The target is a helix-turn-helix domain-containing protein: MDIMKFIEEAGGPAKAAVLLKETPRTVASWYNGERLPKPMVVCKLMKLTKGQLDYNRVYAPIIAKMAEKEAKALIKKAAE

The starting design is a 68-residue minibinder: SSKLEGMSPEEKLTYITSEIASRRLKKRVPFMERFERRMAEAGEAGGEAQVEAEANAELDRMQAADAQ

Predicted starting complex, target first:
Amino acid sequence: MDIMKFIEEAGGPAKAAVLLKETPRTVASWYNGERLPKPMVVCKLMKLTKGQLDYNRVYAPIIAKMAEKEAKALIKKAAE
Amino acid sequence: SSKLEGMSPEEKLTYITSEIASRRLKKRVPFMERFERRMAEAGEAGGEAQVEAEANAELDRMQAADAQ
Repeated sequence: MDIMKFIEEAGGPAKAAVLLKETPRTVASWYNGERLPKPMVVCKLMKLTKGQLDYNRVYAPIIAKMAEKEAKALIKKAAE
Repeated sequence: SSKLEGMSPEEKLTYITSEIASRRLKKRVPFMERFERRMAEAGEAGGEAQVEAEANAELDRMQAADAQ
């Protein structure tokens, strides 16, 4: 399980935000690959999920979305 | 680059995405390991708020550096 699966299984960013005591905008920003969770939020996620989430399973999928957006931009620019 | 020659558009996207993601993740996992250790130490000696504030600032600097 990674953070994206956790959000999806909760019923989306708004419902996950209720569980995490975060704003819907904050959780949507992780889900959409816009921002990374703060360190204490990662620790809370690990504790809440009893270790099913860890640093890698939280950060890797969000970083991958950010990286994909950047890679698409680089490929497009190289084609110009 | 010779590594990209012969790749389909989909293969290029996957390769470049993986390279970017790997480089950035390599910085964040050790950063989180250090943060957890420092928080555990601060839980015994005090100063948790300072450790958290310093970690948030470092993460922001990493994200700003990635954007360049």

The site is mostly helical. At one end, target P39, M40, V42, C43, Y55 and Y59 form a largely nonpolar patch beside the loop from R35 to K38. From there, a strip runs along target I63, A67, A71 and I75, with acidic E68 and E70 alongside. The binder lays its first helix across both regions, and its second helix reaches target P39 and M40. All structures and outcomes here come from computation, and none has been measured in a laboratory.

Binder L25, in the first helix, rests against target Y59, A60 and I63. What does L25M do to the starting design?

Prediction: The two score about level. Methionine keeps those contacts and adds target N56, so a flexible nonpolar chain seems an equal replacement. The start remains the current lead.

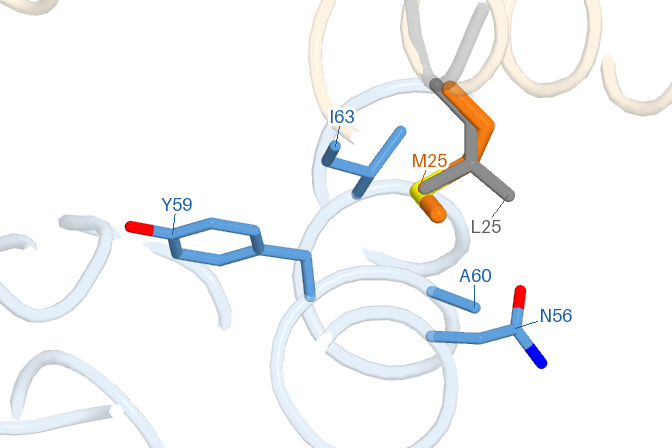
L25M beside target N56, Y59, A60 and I63, with the old side chain gray, the new one orange and target residues blue. Only one of the repeated predictions is pictured each time, with dashes for its possible hydrogen bonds; the description keeps to bonds found in a majority of the models.

Binder T17 touches target A67 and E68, while binder E52, in the second helix, touches target M40. How do T17I and E52F fare together?

Prediction: The pair scores far below the current lead. Both new residues keep their partners, but binder L25 and R28 lose target Y59, and binder E33 loses target Y55. The greasier side chains may shift the binder, though neither can be blamed alone.

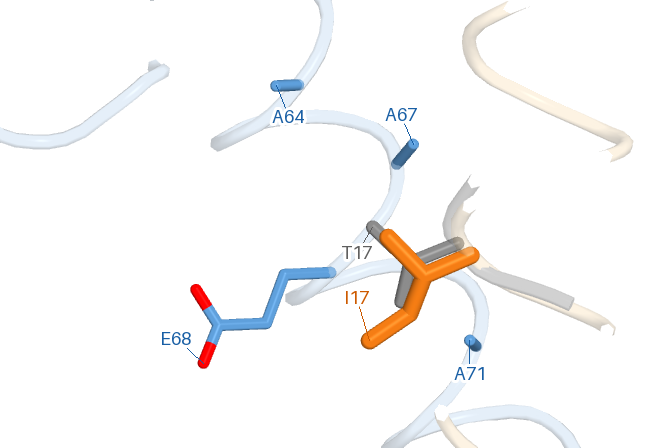
T17I with target A64, A67, E68 and A71.

Binder I20 lies against target A67, E70 and A71, and binder A55 grazes target P39. What follows from I20R with A55M?

Prediction: The score hardly moves. Arginine trades its packing for a salt bridge to target E70, and methionine finds no lasting partner. Nearby, the binder loses target A71 and K72 but picks up L74, so gains and losses may cancel.

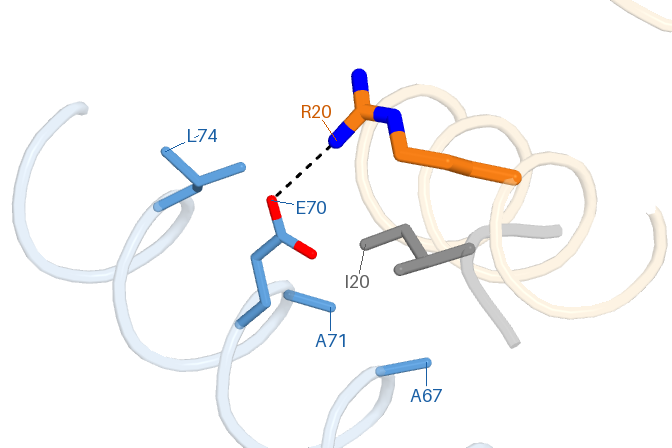
I20R with target A67, E70, A71 and L74.

Binder L13 sits on target A71, K72 and I75, and binder Q63 just reaches target L36 and M66. What happens with L13Y and Q63W?

Prediction: This design is far inferior by the score. Tyrosine exchanges target K72 for E68, tryptophan meets target R35, L36 and M66, and binder I20 loses target A71. One or both rings may be too bulky for the helices to sit closely.

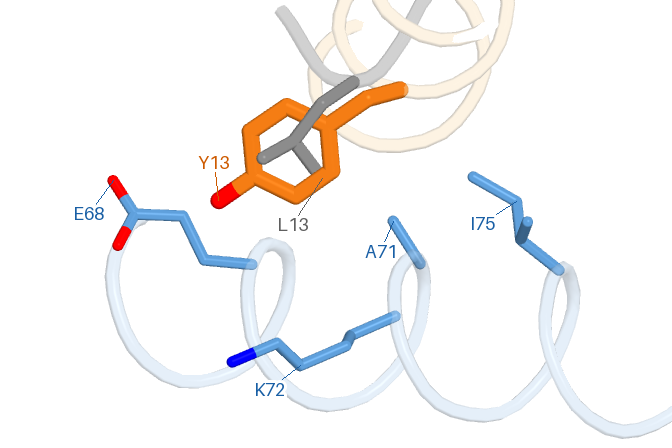
L13Y with target E68, A71, K72 and I75.

Binder M32 nestles among target P39, V42, Y55 and Y59. How does M32H compare?

Prediction: It scores below the current lead. Histidine retains all these neighbors and even hydrogen-bonds to target Y59. That bond probably fails to repay the cost of placing a polar ring in a nonpolar hollow.

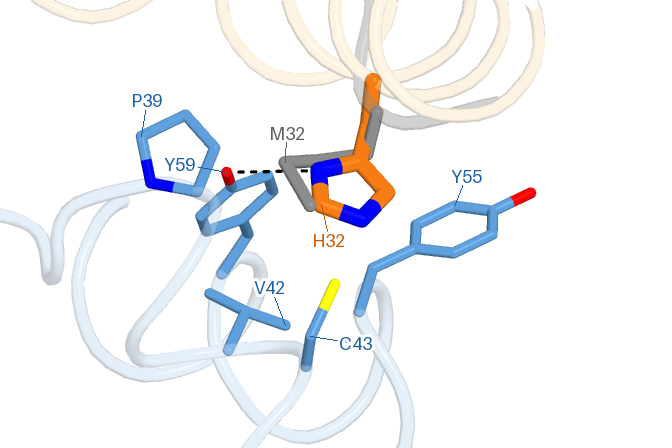
M32H among target P39, V42, C43, Y55 and Y59.

Binder L25 contacts target Y59, A60 and I63, and binder F35 covers target P39, M40 and C43. Where do L25Y and F35L take the design?

Prediction: It lands far below the current lead. Tyrosine hydrogen-bonds to target N56 but leaves Y59 and I63. Leucine reaches target Y55 but gives up M40 and C43, while binder M32 loses target P39 and V42. The nonpolar core appears to loosen, through either substitution or both.

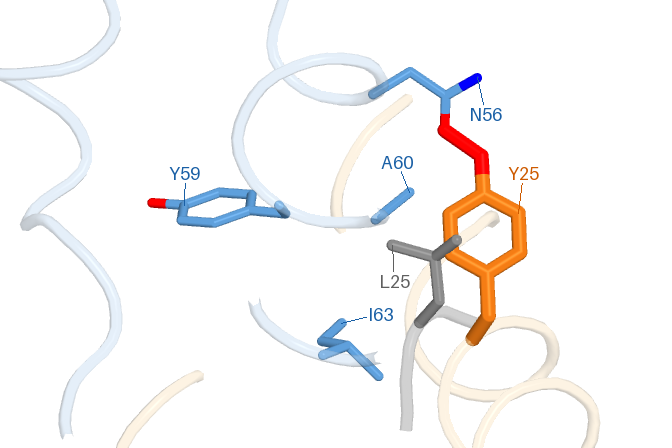
L25Y with target N56, Y59, A60 and I63.

In the second helix, binder L59 touches only target P39. What is the effect of L59F?

Prediction: Phenylalanine is superior by the score, and this design becomes the current lead. The ring spans target L36, P37, K38, P39 and Y59, probably filling space along the loop that leucine leaves open.

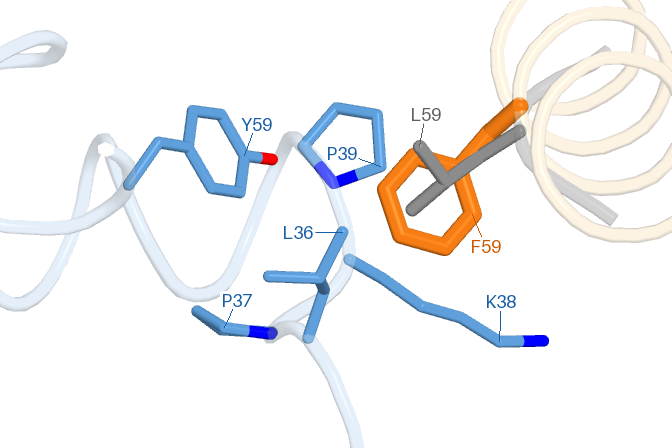
L59F with target L36, P37, K38, P39 and Y59.

Binder R24 leans on target I63 and forms a salt bridge with target E70. What comes of R24L?

Prediction: The variant scores below the current lead. Leucine still touches target I63, and binder I20 gains contact with target E70, but the salt bridge is gone. Losing that charge pair is the likely cost.

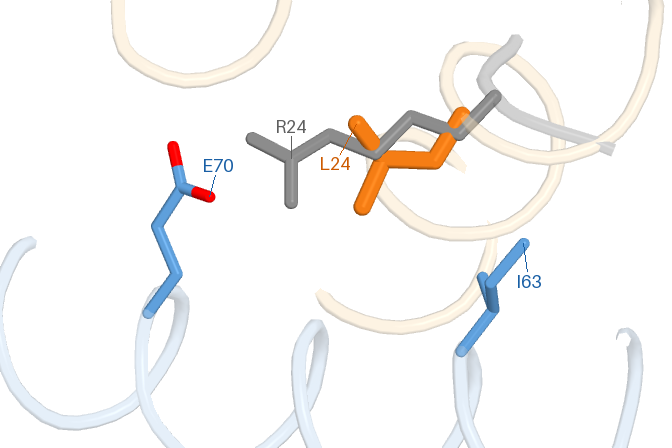
R24L with target I63 and E70.

Binder N56, in the second helix, only brushes target K38 and P39. How does N56D score?

Prediction: It is about even with the current lead. Aspartate could pair with the target's lysine, but it stays just as loosely engaged, which may explain why its charge adds nothing.

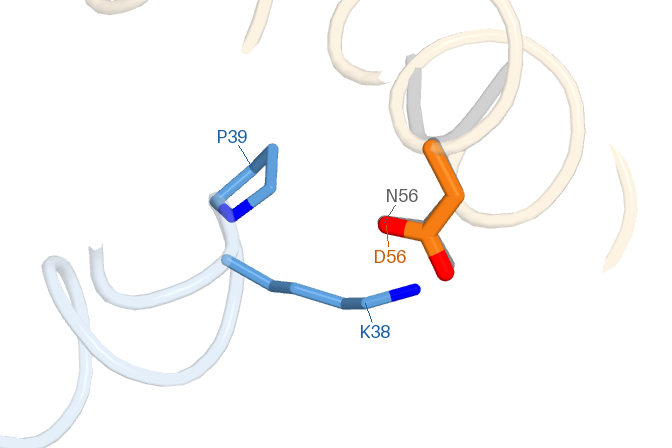
N56D near target K38 and P39.

Near the start of the first helix, binder K12 has only glancing contact with target I75. What about K12L?

Prediction: The score is essentially unchanged. Leucine now packs against target I75, but a contact at the rim may bury too little surface to matter.

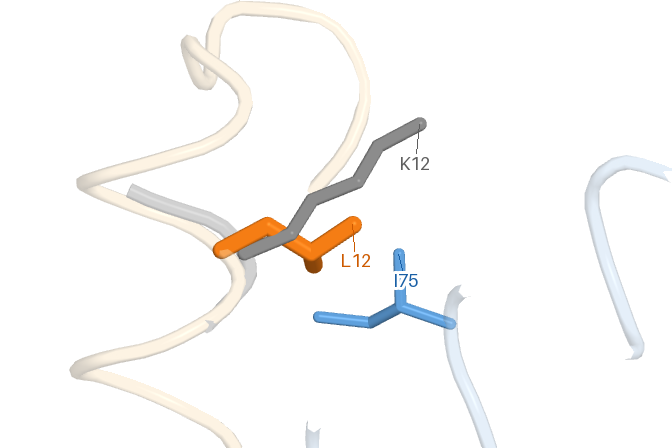
K12L beside target I75.

Binder R24 still touches target I63 and pairs with target E70. What does R24H bring?

Prediction: Histidine is inferior by the score. It keeps target I63 and hydrogen-bonds to E70. Since leucine also falls short, the position seems to favor arginine's reach and full positive charge over either a nonpolar or a mostly neutral polar group.

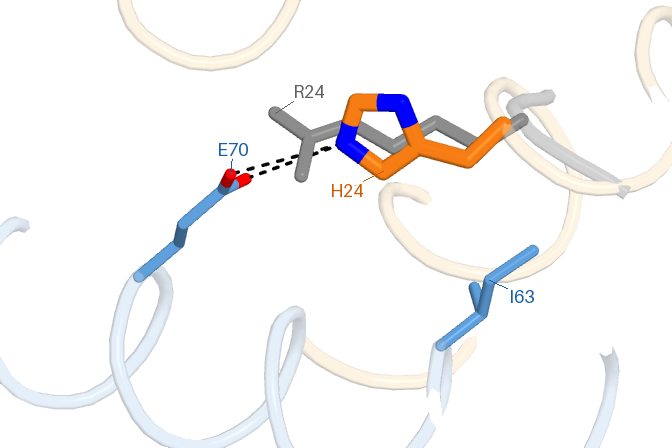
R24H with target I63 and E70.

Binder R28 stretches across target L36, Y59 and I63. How does R28Y perform?

Prediction: It ties, roughly, and the current lead stands. Tyrosine holds target L36 and I63 but not Y59, and binder R24 and L25 lose target I63. Arginine's charge appears dispensable here.

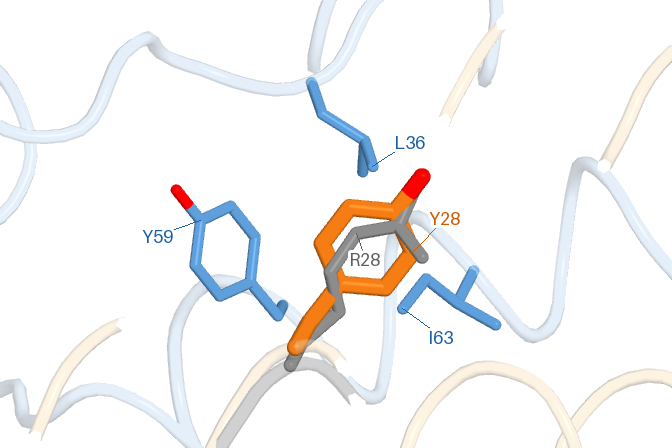
R28Y with target L36, Y59 and I63.

Binder P30, within the first helix, has no consistent target contact, whereas binder R28 meets target L36, Y59 and I63. What if R28Y comes with P30S?

Prediction: The pair scores above the current lead and replaces it, joining L59F. Tyrosine lies on target L36 and Y59, while serine stays off the target. Binder E36 gains target C43, and binder Q63 packs against target L36 and hydrogen-bonds to its backbone. R28Y alone is neutral, so P30S seems to make the difference, perhaps by relieving proline's strain on the helix. Whether it needs the tyrosine is untested.

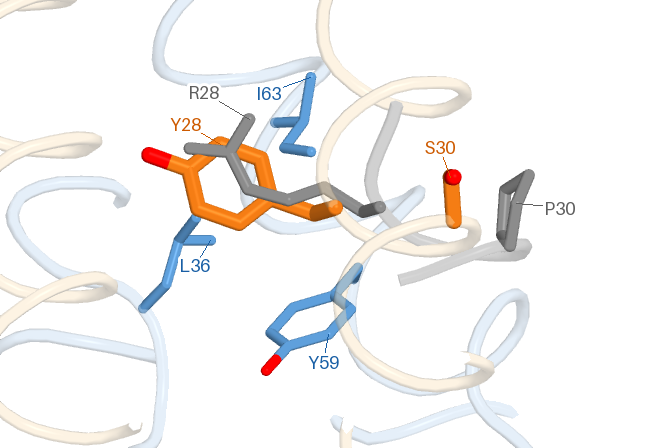
R28Y and P30S, with target L36, Y59 and I63.

Binder N56 remains at the fringe of target K38 and P39. What is the result of N56Q?

Prediction: The two designs score much alike. The longer glutamine reaches target K38 and binder I20 gains target E70, but binder E36 loses target C43. As with aspartate, this edge position seems to matter little.

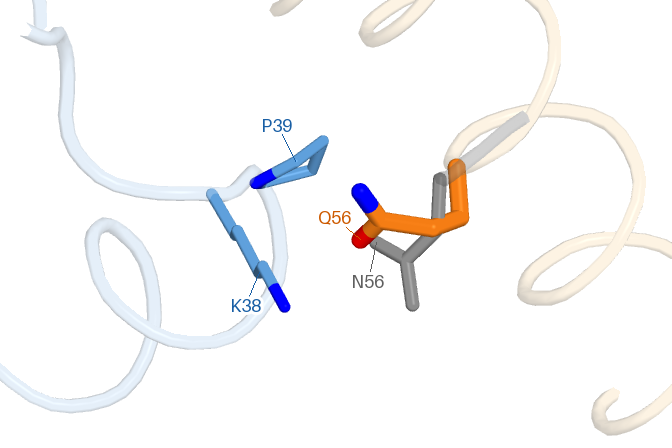
N56Q near target K38 and P39.

Binder A21 scarcely meets target I63 and A67, while binder F59 covers target L36 through P39 and Y59. How do A21Y and F59L work out?

Prediction: They score on a par with the current lead, which is kept. Tyrosine settles on target A60, I63 and A64, while leucine only skims the ring's former partners. Given the earlier gain from L59F, the tyrosine may be offsetting a loss, but it is never tested alone.

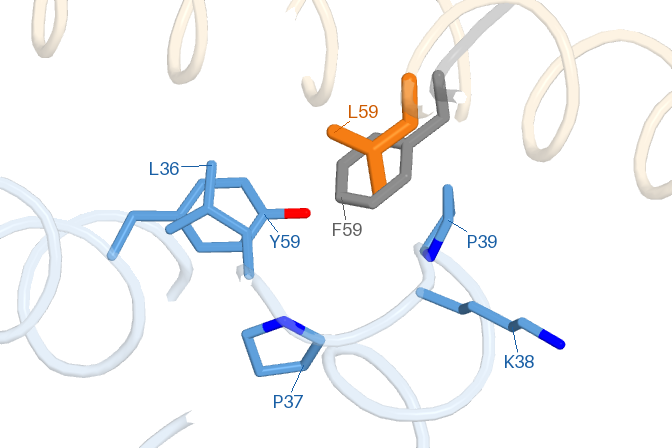
F59L with target L36, P37, K38, P39 and Y59.

Binder I16 rests on target A71 and I75, and binder N56 lightly touches target K38 and P39. What do I16L and N56D yield?

Prediction: There is little difference in score. Both keep the same neighbors, although binder E36 loses target C43. Leucine apparently serves this nonpolar spot about as well as isoleucine.

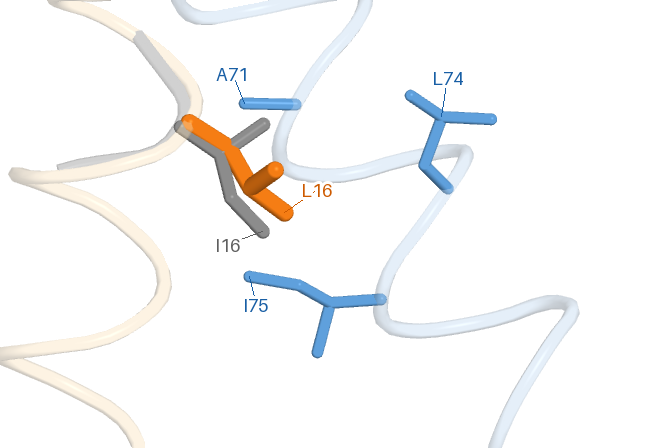
I16L with target A71, L74 and I75.

Binder V29 abuts target Y55, and binder D66, in the second helix, grazes target E70. What happens under V29Y and D66H?

Prediction: The design falls far below the current lead. Tyrosine adds a hydrogen bond to target N56, and histidine remains marginal. Meanwhile, binder Y28 moves from target Y59 to I63, binder M32 loses target V42, and binder E33 loses target Y55. Crowding by the new tyrosine is plausible, though the round does not separate the substitutions.

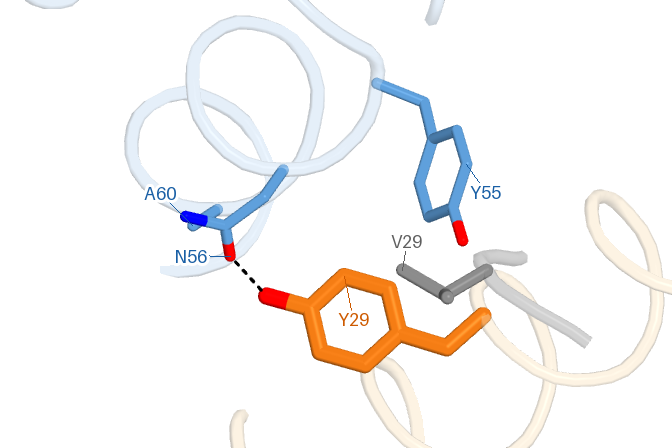
V29Y with target Y55, N56 and A60.

Binder I20 sits over target A67 and A71. How does I20F turn out?

Prediction: By the score, it is inferior. The ring keeps target A67 but swaps A71 for E70, and binder I16 gains target L74. Flexible arginine is tolerated here alongside A55M, so the trouble may be the ring's rigid shape against these small alanines.

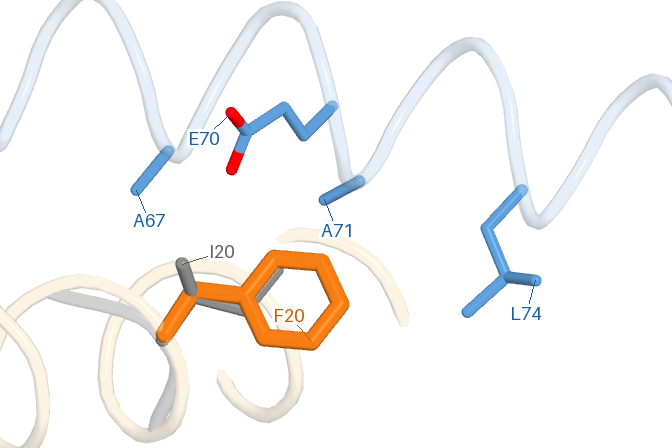
I20F with target A67, E70, A71 and L74.

The best design overall carries R28Y, P30S and L59F. It scores far above the start, and its interface is predicted with confidence: SSKLEGMSPEEKLTYITSEIASRRLKKYVSFMERFERRMAEAGEAGGEAQVEAEANAEFDRMQAADAQ

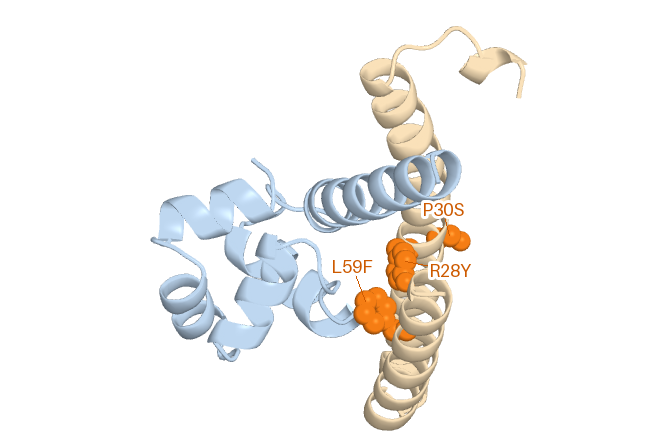
The final complex, with the target pale blue, the binder pale orange and the side chains that differ from the start as orange spheres.

What does this target want from a binder? The predictions favor a close nonpolar fit around target P39, with methionine at binder position 32 and phenylalanine at 59. Binder F35 completes that core, although it is only changed as part of a pair. Along the target's helical strip, they favor aliphatic residues at binder positions 13, 16, 20 and 25, with arginine at 24 to meet target E70. Tyrosine at binder position 28 with serine in place of proline at 30 is also favored, while the edge positions 12 and 56 show little preference.

The predictions argue against histidine at binder position 32, a bulky ring at 20 and loss of the charge at 24. Paired substitutions that put rings at binder positions 13, 25, 29, 52 or 63 also fare poorly, with the blame unresolved. In these models, a new hydrogen bond is no bargain when it comes at the expense of the nonpolar fit.